**Reading an interface residue by residue: a small helical binder on a bacterial solute-binding protein**

One tyrosine near the end of the target chain stands out at this site, because five separate binder residues converge on it. The target is a putative periplasmic solute binding protein from Gammaproteobacteria, and the sequence used here may be only one of its domains. The binder is a minibinder of 71 residues. Every structure and every gain or loss below is computed, not measured, so whether any of these designs really binds is unknown.

Target sequence: MKADPEDKAALTSSGKRYIDQLTSLDGCAKAQFSAIPLAKRKVLTSHDAFGYFGRAYHVTFLAPQGLSSESEASAAQVAALIKQIKADGVHTWFMENQLDPRLVKQIASATGAQPGGELYPEALSKPGGVADSYVKMMRHNVELIANSMK

Starting binder: SERREAYEITVEVIAALIRFLKRFGFEEQVRELRRFKEEMERLLERDDEAGLRRLAAEMRRLGFDAFPGFS

Here is the predicted structure of the unmutated complex.
Amino acid sequence: MKADPEDKAALTSSGKRYIDQLTSLDGCAKAQFSAIPLAKRKVLTSHDAFGYFGRAYHVTFLAPQGLSSESEASAAQVAALIKQIKADGVHTWFMENQLDPRLVKQIASATGAQPGGELYPEALSKPGGVADSYVKMMRHNVELIANSMK
Amino acid sequence: SERREAYEITVEVIAALIRFLKRFGFEEQVRELRRFKEEMERLLERDDEAGLRRLAAEMRRLGFDAFPGFS
């Protein structure tokens, strides 16, 4: 089957655009977060899955995950987190796809934190969704998190 | 050829994606992409267009949508 020359030119152009977008995504994210004071770079999530992200952009993720992986968190652990959220002025919480949001919702309600949307920490969205590739996942998470801090 | 040049950009796209994901700790995905990159290079050497299209489709299914020109 003979390849269409227009298809090959489109592939080359698309590939070059993709590389440019990919290489700039991290730089743009760094610039965006650097414009936000460190004290404001704090958010509440369901569990601690954003370690590399937090280190890369100096964002603090507070999470009830890890309070218990054995099916329960103590009331004292939850109360301490609520006090920390209030003291630190954390105003935004996020759901995470395919993770149970019930505990993070309870903590958000007790602290007055507002919903920021849904993050994709590990698993992609379904095909056609906003985070159905790793690049789209990262772009989506950066935009939601950074916008919550403005 | 134009065909070979077009497919060589796909290897560069995979390499760029590897560097990007490595920064964020997606180690399993990086290992998978390295295997895909090696296979892509072998298919290019053999001029196996059908193989290249199959590999690109598999990568797309896994969320490595690095080939928007492959439809």
């Amino acid at each position: 089957m003979k390849a269409d020359p227009e298809d090959k030119a489109a592939l080359t152009s698309s590939g070059k655009r993709y590389i440019d977008q990919l290489t700039s995504l991290d730089g743009c994210a760094k610039a965006q977060f650097s414009a936000i004071p460190l004290a404001k770079r704090k958010v509440l999530t369901s569990h601690d899955a954003f370690g590399y992200f937090g280190r890369a952009y100096h964002v603090t993720f507070l999470a009830p995950q890890g309070l218990s992986s054995e099916s329960e968190a103590s009331a004292a652990q939850v109360a301490a987190l609520i006090k920390q959220i209030k003291a630190d002025g954390v105003h935004t919480w996020f759901m995470e796809n395919q993770l149970d949001p019930r505990l993070v919702k309870q903590i958000a309600s007790a602290t007055g934190a507002q919903p920021g949307g849904e993050l994709y920490p590990e698993a992609l969205s379904k095909p056609g969704g906003v985070a159905d590739s790793y690049v789209k996942m990262m772009r989506h998470n950066v935009e939601l998190i950074a916008n919550s801090m403005k | 050829s134009e065909r070979r040049e077009a497919y060589e950009i796909t290897v560069e796209v995979i390499a760029a994606l590897i560097r990007f994901l490595k920064r964020f700790g997606f180690e399993e995905q990086v290992r998978e992409l390295r295997r895909f990159k090696e296979e892509m290079e072998r298919l290019l050497e053999r001029d196996d267009e059908a193989g290249l299209r199959r590999l690109a489709a598999e990568m797309r299914r896994l969320g490595f949508d690095a080939f928007p020109g492959f439809s």

The tyrosine is target Y134. In the starting model, binder L21, F26 and F64 lie against it, Q29 hydrogen-bonds to it, and the backbone of G63 pairs with its backbone. The rest of the interface belongs mostly to the binder's helix 1, which runs along the target's helices: R3 and A6 sit on K8, I9 and V13 reach the T12 to I19 stretch, L17 and F20 cover L22, and R23 forms a salt bridge with D26. Near the binder's C-terminus, A66 meets Y18 and F70 meets L11. This design is the first baseline. Each mutant changes the current baseline, and a replacement is carried forward only if it improves the prediction.

1. The first mutant is D65G, in the C-terminal loop. It comes out far behind the baseline in the prediction. D65 makes only slight contact with target Y18 and S133, and with G65 the model no longer settles on a trustworthy placement. Glycine has no side chain, so the loss of the acidic group may matter, though such light contacts hardly explain so large a drop. D65 stays.

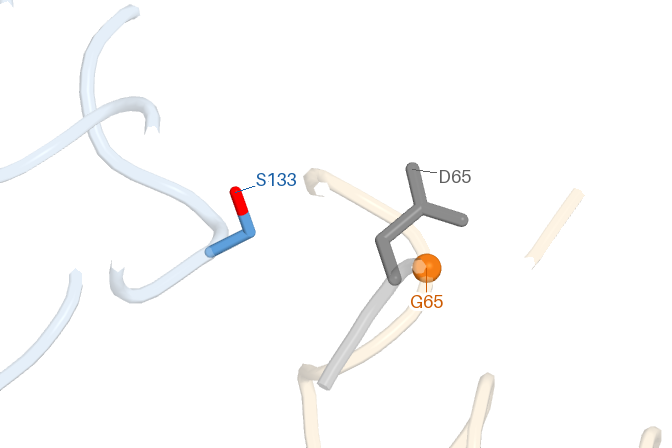
Close-up of D65G laid onto the earlier design's pose, with the old side chain gray, the new one orange and target residue S133 blue. Dashes in these pictures mark polar contacts in a single prediction; the text follows the consensus of the predictions, so the two can differ.

2. Next comes L62Y, at the end of helix 3. This mutant also falls far behind in the prediction. L62 only grazes target L124 and Y134, and Y62 leaves the complex without a dependable modelled pose. Tyrosine is larger and more polar than leucine, but the contacts do not account for the size of the loss. L62 is kept.

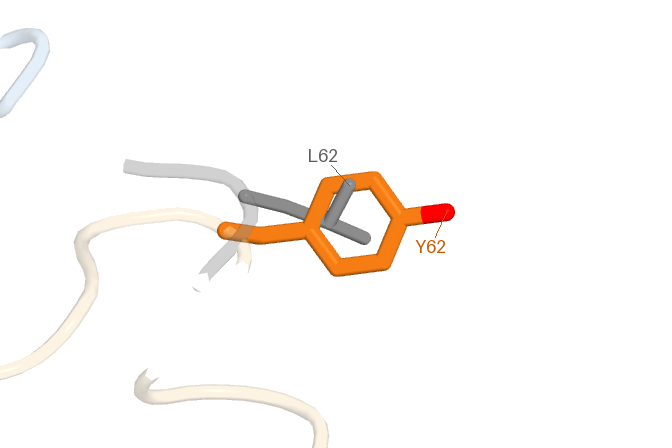
Close-up of L62Y laid onto the earlier design's pose, with no target residue close enough to be drawn.

3. I9Y alters the middle of helix 1. The prediction places it far behind the baseline. I9 rests against target T12, G15 and K16, whereas Y9 gives no reliable placement from which to read contacts. A likely reason is size: the bulky ring may not fit where isoleucine does. The baseline is unchanged.

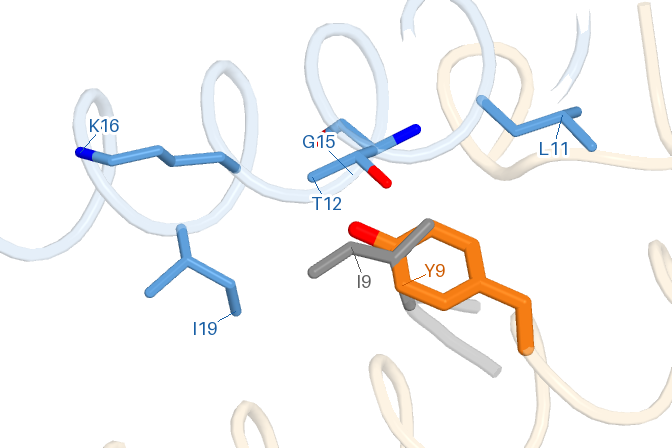
Close-up of I9Y, with target residues L11, T12, G15, K16 and I19.

4. I9L tests the same position with a side chain of isoleucine's own size. It comes out behind in the prediction, though not as far behind as the tyrosine mutant. L9 still touches T12 but loses G15 and K16. Both side chains are greasy, so the difference probably lies in their shape. Isoleucine remains.

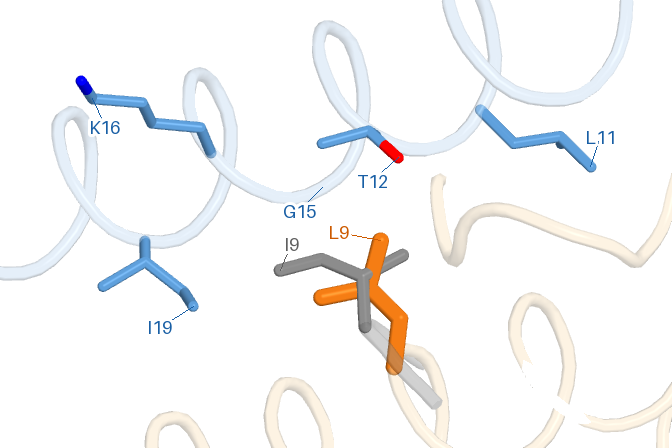
Close-up of I9L, with target residues L11, T12, G15, K16 and I19.

5. F64Y adds one hydroxyl group to a ring in the C-terminal loop. The mutant lands far behind in the prediction. F64 lies against target Y134; with Y64, the modelled complex loses its definite arrangement. The added polarity may be unwelcome in this contact, since the aromatic ring itself is retained. F64 stays in the baseline.

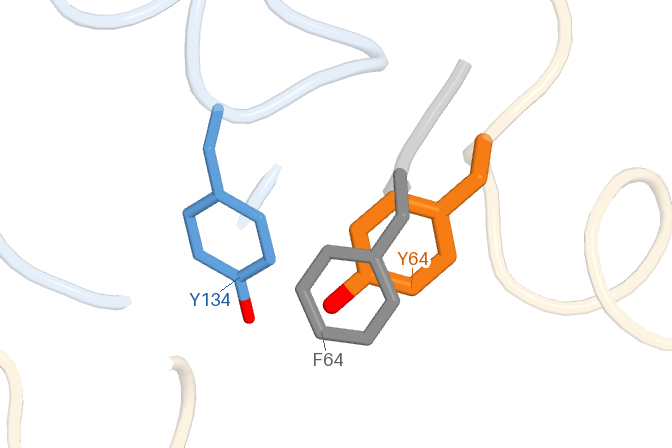
Close-up of F64Y laid onto the earlier design's pose, with target residue Y134.

6. R23V replaces a charged residue towards the end of helix 1 with a small greasy one. In the prediction it trails the baseline by a wide margin. R23 contacts target D26 and forms a salt bridge with it. Valine carries no charge and cannot do this, which plausibly contributes to the loss of a confident placement. R23 is retained.

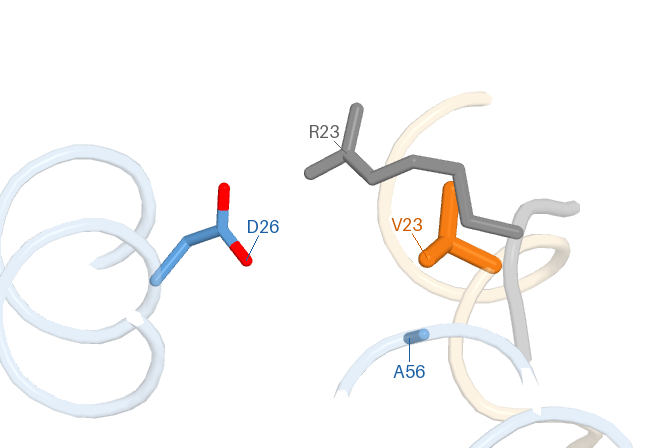
Close-up of R23V, with target residues D26 and A56.

7. E2K reverses a charge at the start of helix 1. It, too, is predicted to be far worse than the baseline. E2 makes only marginal contact with target P5 and K8, and K2 yields no dependable pose. The new lysine would bring positive charge towards K8, a probable source of repulsion. The change is not carried forward.

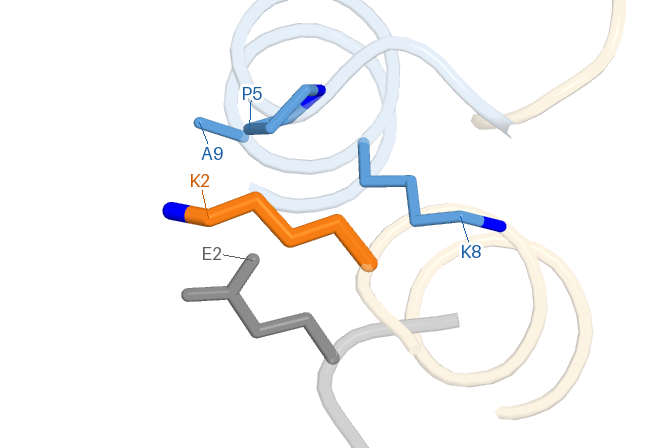
Close-up of E2K laid onto the earlier design's pose, with target residues P5, K8 and A9.

8. R23E returns to the arginine position, this time with the opposite charge. The outcome is again far behind in the prediction. The salt bridge from R23 to target D26 cannot form with E23, and the model finds no convincing placement. Two acids facing each other would be expected to repel. Arginine stays.

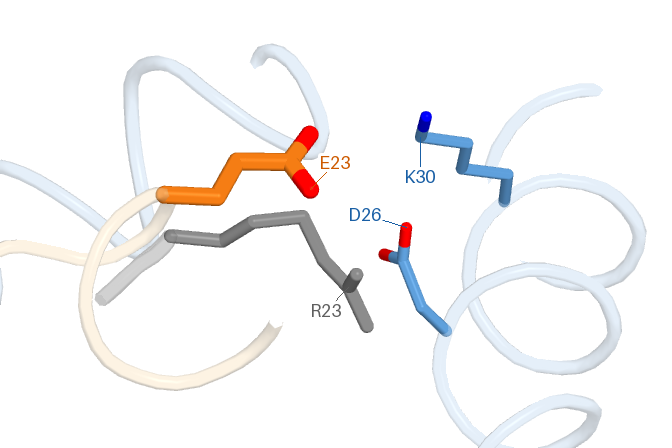
Close-up of R23E laid onto the earlier design's pose, with target residues D26 and K30.

9. A66G removes a single methyl group from the C-terminal loop. Small as it is, the replacement leaves the mutant far behind in the prediction. A66 sits against target Y18, and G66 has no side chain to offer there. Losing that small contact may contribute, as the model no longer commits to a pose. A66 is kept.

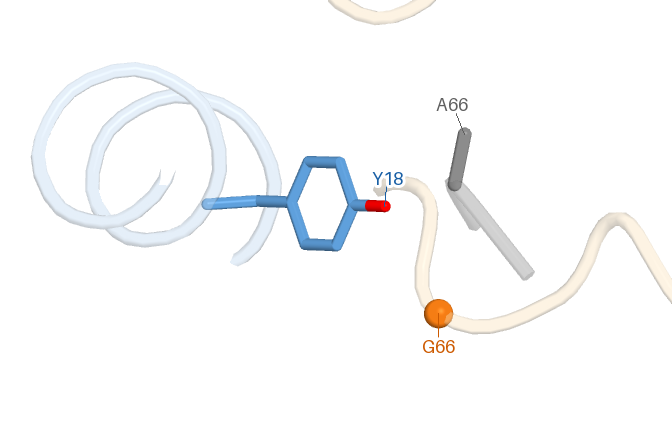
Close-up of A66G laid onto the earlier design's pose, with target residue Y18.

10. A16I enlarges a small residue on helix 1. The mutant is far behind the baseline in the prediction. A16 lies against target I19; I16 is just as greasy but much bulkier, and no confident placement results. Crowding is the simplest inference. The alanine remains.

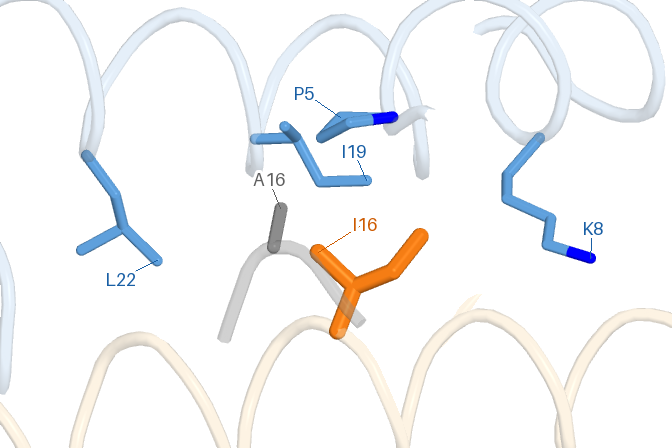
Close-up of A16I, with target residues P5, K8, I19 and L22.

11. F26K puts a charged chain in place of a ring, in the loop after helix 1. The prediction drops it far behind. F26 covers target Y134 and M137, while K26 leaves the model without a settled complex. A positive charge is probably a poor substitute for a greasy ring beside these two residues. F26 stays.

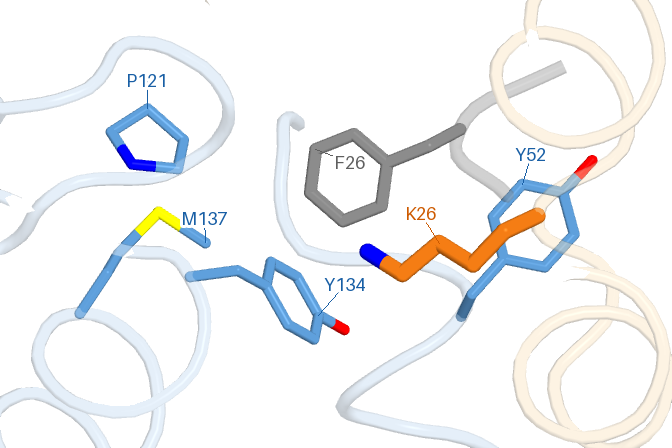
Close-up of F26K, with target residues Y52, P121, Y134 and M137.

12. E12D shortens an acidic side chain on helix 1 and keeps its charge. Even so, the mutant comes out far behind in the prediction. E12 just brushes target I19, and D12 gives no trustworthy pose. The contacts do not explain why so mild a replacement should cost so much. The baseline keeps E12.

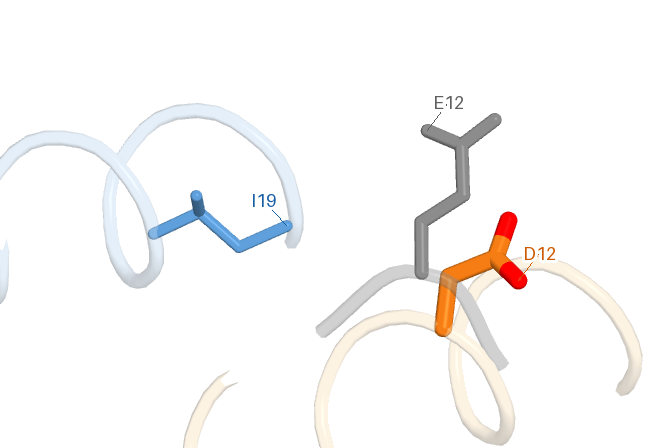
Close-up of E12D, with target residue I19.

13. Y7F strips a hydroxyl group from a ring on helix 1. This mutant comes out ahead in the prediction and becomes the new baseline. Neither Y7 nor F7 holds a lasting contact with the target, so the interface does not explain the gain. Any benefit may arise within the binder itself. From here on, every mutant carries F7.

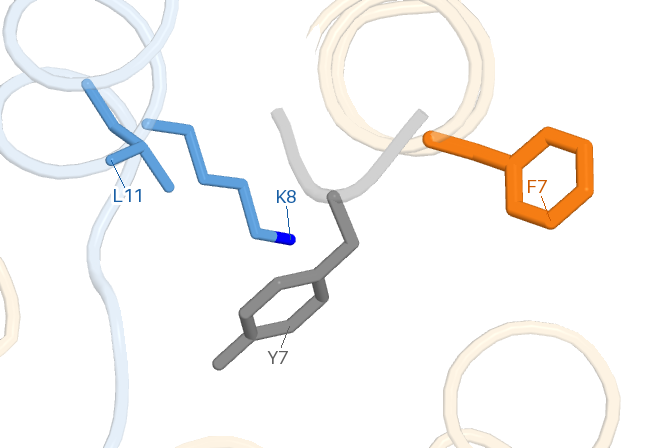
Close-up of Y7F, with target residues K8 and L11.

14. E5W, made on the F7 baseline, sets a large ring near the start of helix 1. It is predicted to fall far behind. E5 rests against target T12, and W5 gives no reliable arrangement. Tryptophan is much bulkier than glutamate and has no charge, and either difference could be to blame. E5 is retained.

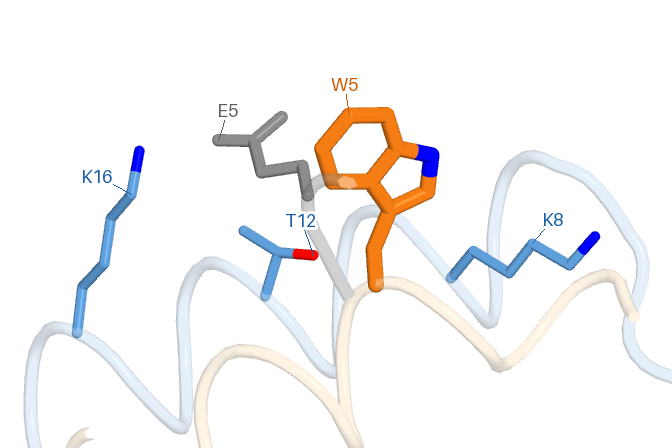
Close-up of E5W laid onto the earlier design's pose, with target residues K8, T12 and K16.

15. A66L revisits the loop alanine with a larger greasy side chain. Compared with the baseline, the mutant is far behind in the prediction. A66 meets target Y18, but L66 leads to no confident pose. Since glycine also fails here, the position seems sensitive to size in both directions. Alanine stays.

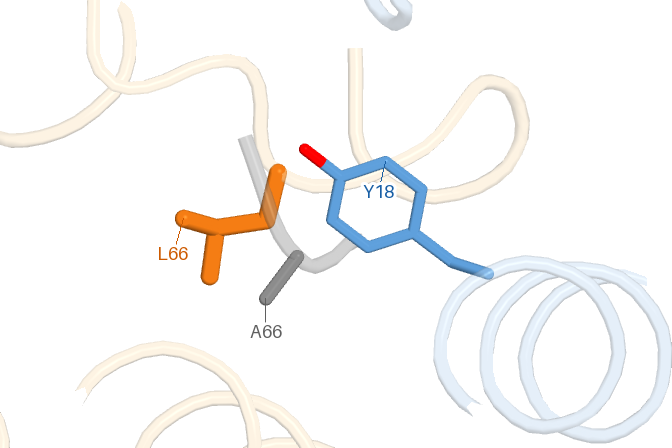
Close-up of A66L, with target residue Y18.

16. L17I exchanges one greasy side chain for another of equal size on helix 1. The result is far behind in the prediction. L17 lies against target L22, and with I17 the modelled placement is lost. Size and polarity barely change, so only shape is left to suspect, and the contacts do not settle the matter. L17 is kept.

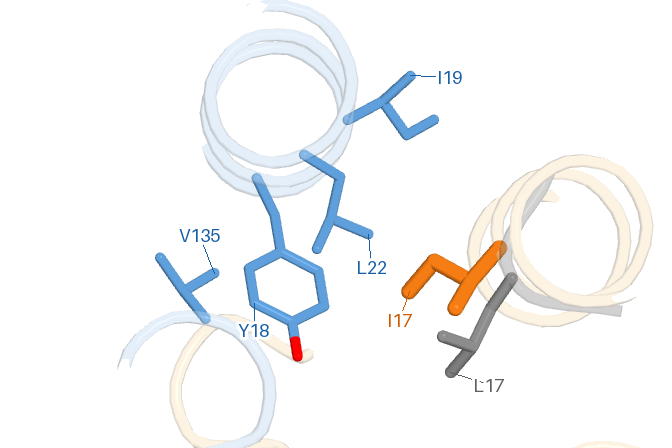
Close-up of L17I, with target residues Y18, I19, L22 and V135.

17. A66K tries a long, charged side chain in the same loop. This mutant also sits far behind the baseline in the prediction. The contact between A66 and target Y18 gives way to a model without a dependable pose. Lysine is much longer than alanine, which again suggests limited room. The alanine survives a third replacement.

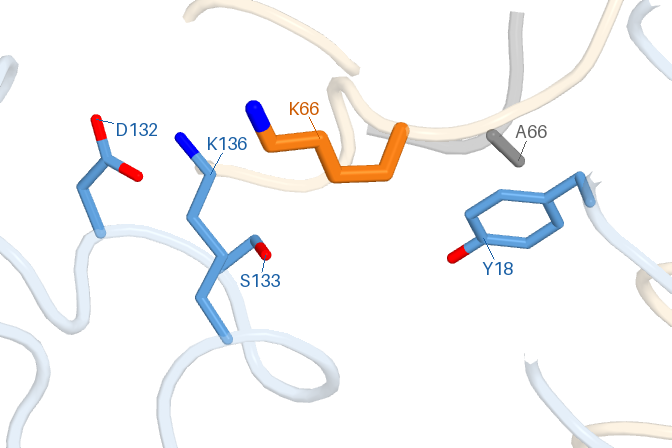
Close-up of A66K laid onto the earlier design's pose, with target residues Y18, D132, S133 and K136.

18. F64I takes away the ring that F64Y had kept. It comes out far behind in the prediction. F64 lies against target Y134, whereas I64 offers a greasy but non-aromatic side chain and no convincing placement follows. Losing the pairing of ring with ring is a reasonable suspect. Phenylalanine stays.

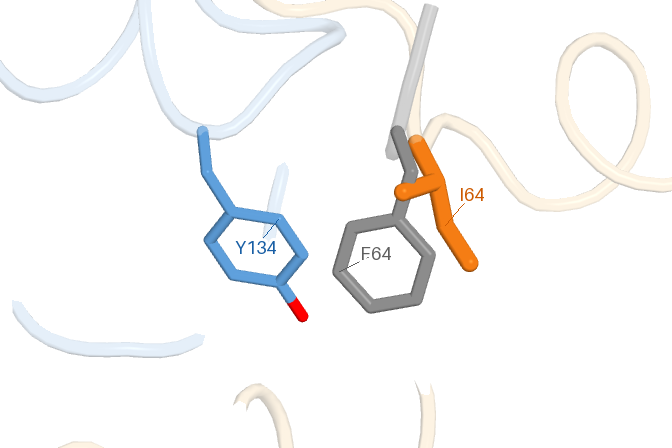
Close-up of F64I laid onto the earlier design's pose, with target residue Y134.

19. F70Y adds a hydroxyl group next to the binder's C-terminus. The mutant comes out ahead in the prediction and replaces the baseline. Y70 keeps the contact with target L11 that F70 made, although A16 no longer lies against I19 elsewhere. The ring is preserved, and the added polar group is evidently tolerated; the listed contacts do not show where the gain comes from.

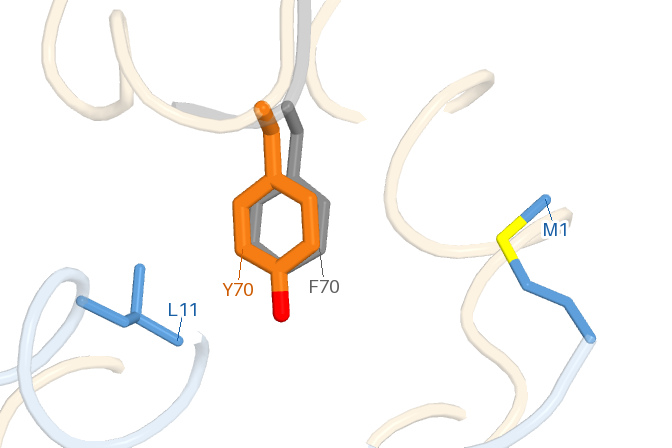
Close-up of F70Y, with target residues M1 and L11.

The best design overall is therefore the starting binder with Y7F + F70Y, and it is predicted to be better than the start.

Final binder: SERREAFEITVEVIAALIRFLKRFGFEEQVRELRRFKEEMERLLERDDEAGLRRLAAEMRRLGFDAFPGYS

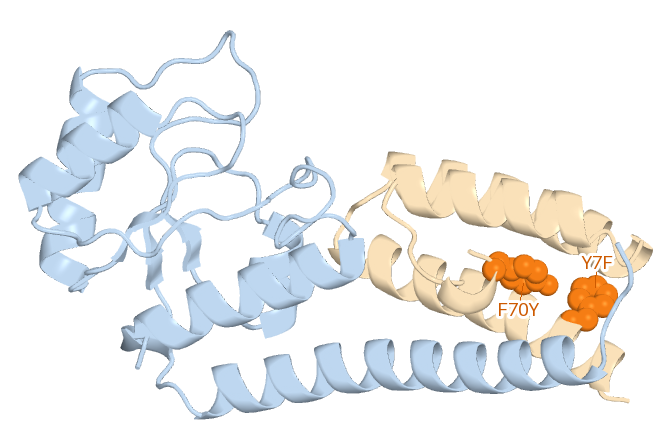
The whole final complex, with the target pale blue, the binder pale orange and the side chains that differ from the start as orange spheres.

What this target wants from a binder, as far as these predictions go, is a greasy helix edged with well-placed charges, and a loop that closes over Y134. Along helix 1 the predictions favor isoleucine at 9, facing T12, G15 and K16; leucine there is worse and tyrosine much worse. They also favor leucine at 17 and a small alanine at 16, although neither keeps a listed contact in the final model. V13, F20 and F24 add greasy cover, but were never varied.

Charge should complement the target. Arginine at 23 pairs with D26, and both a neutral and an acidic replacement fail. Acidic residues suit the neighborhood of K8 and K16: in the final model, E5 bridges to K16 and D47 to K8, while a lysine at 2 is predicted to hurt.

Around Y134, the predictions favor phenylalanine at 26 and 64. At 64 neither an added hydroxyl nor a ringless side chain is accepted, while at 70 the hydroxyl helps, so the value of tyrosine depends on its place. Position 66, against Y18, calls for alanine: glycine, leucine and lysine all fail.

The things to avoid are bulk where the helix lies close, charge in place of a ring beside Y134, and like charges brought together. Some doubt remains. The losses at 12 and 62 and the gain at 7 have no clear explanation in the contacts, and a model that loses its confident pose shows only that the prediction has become uncertain, not that binding is impossible.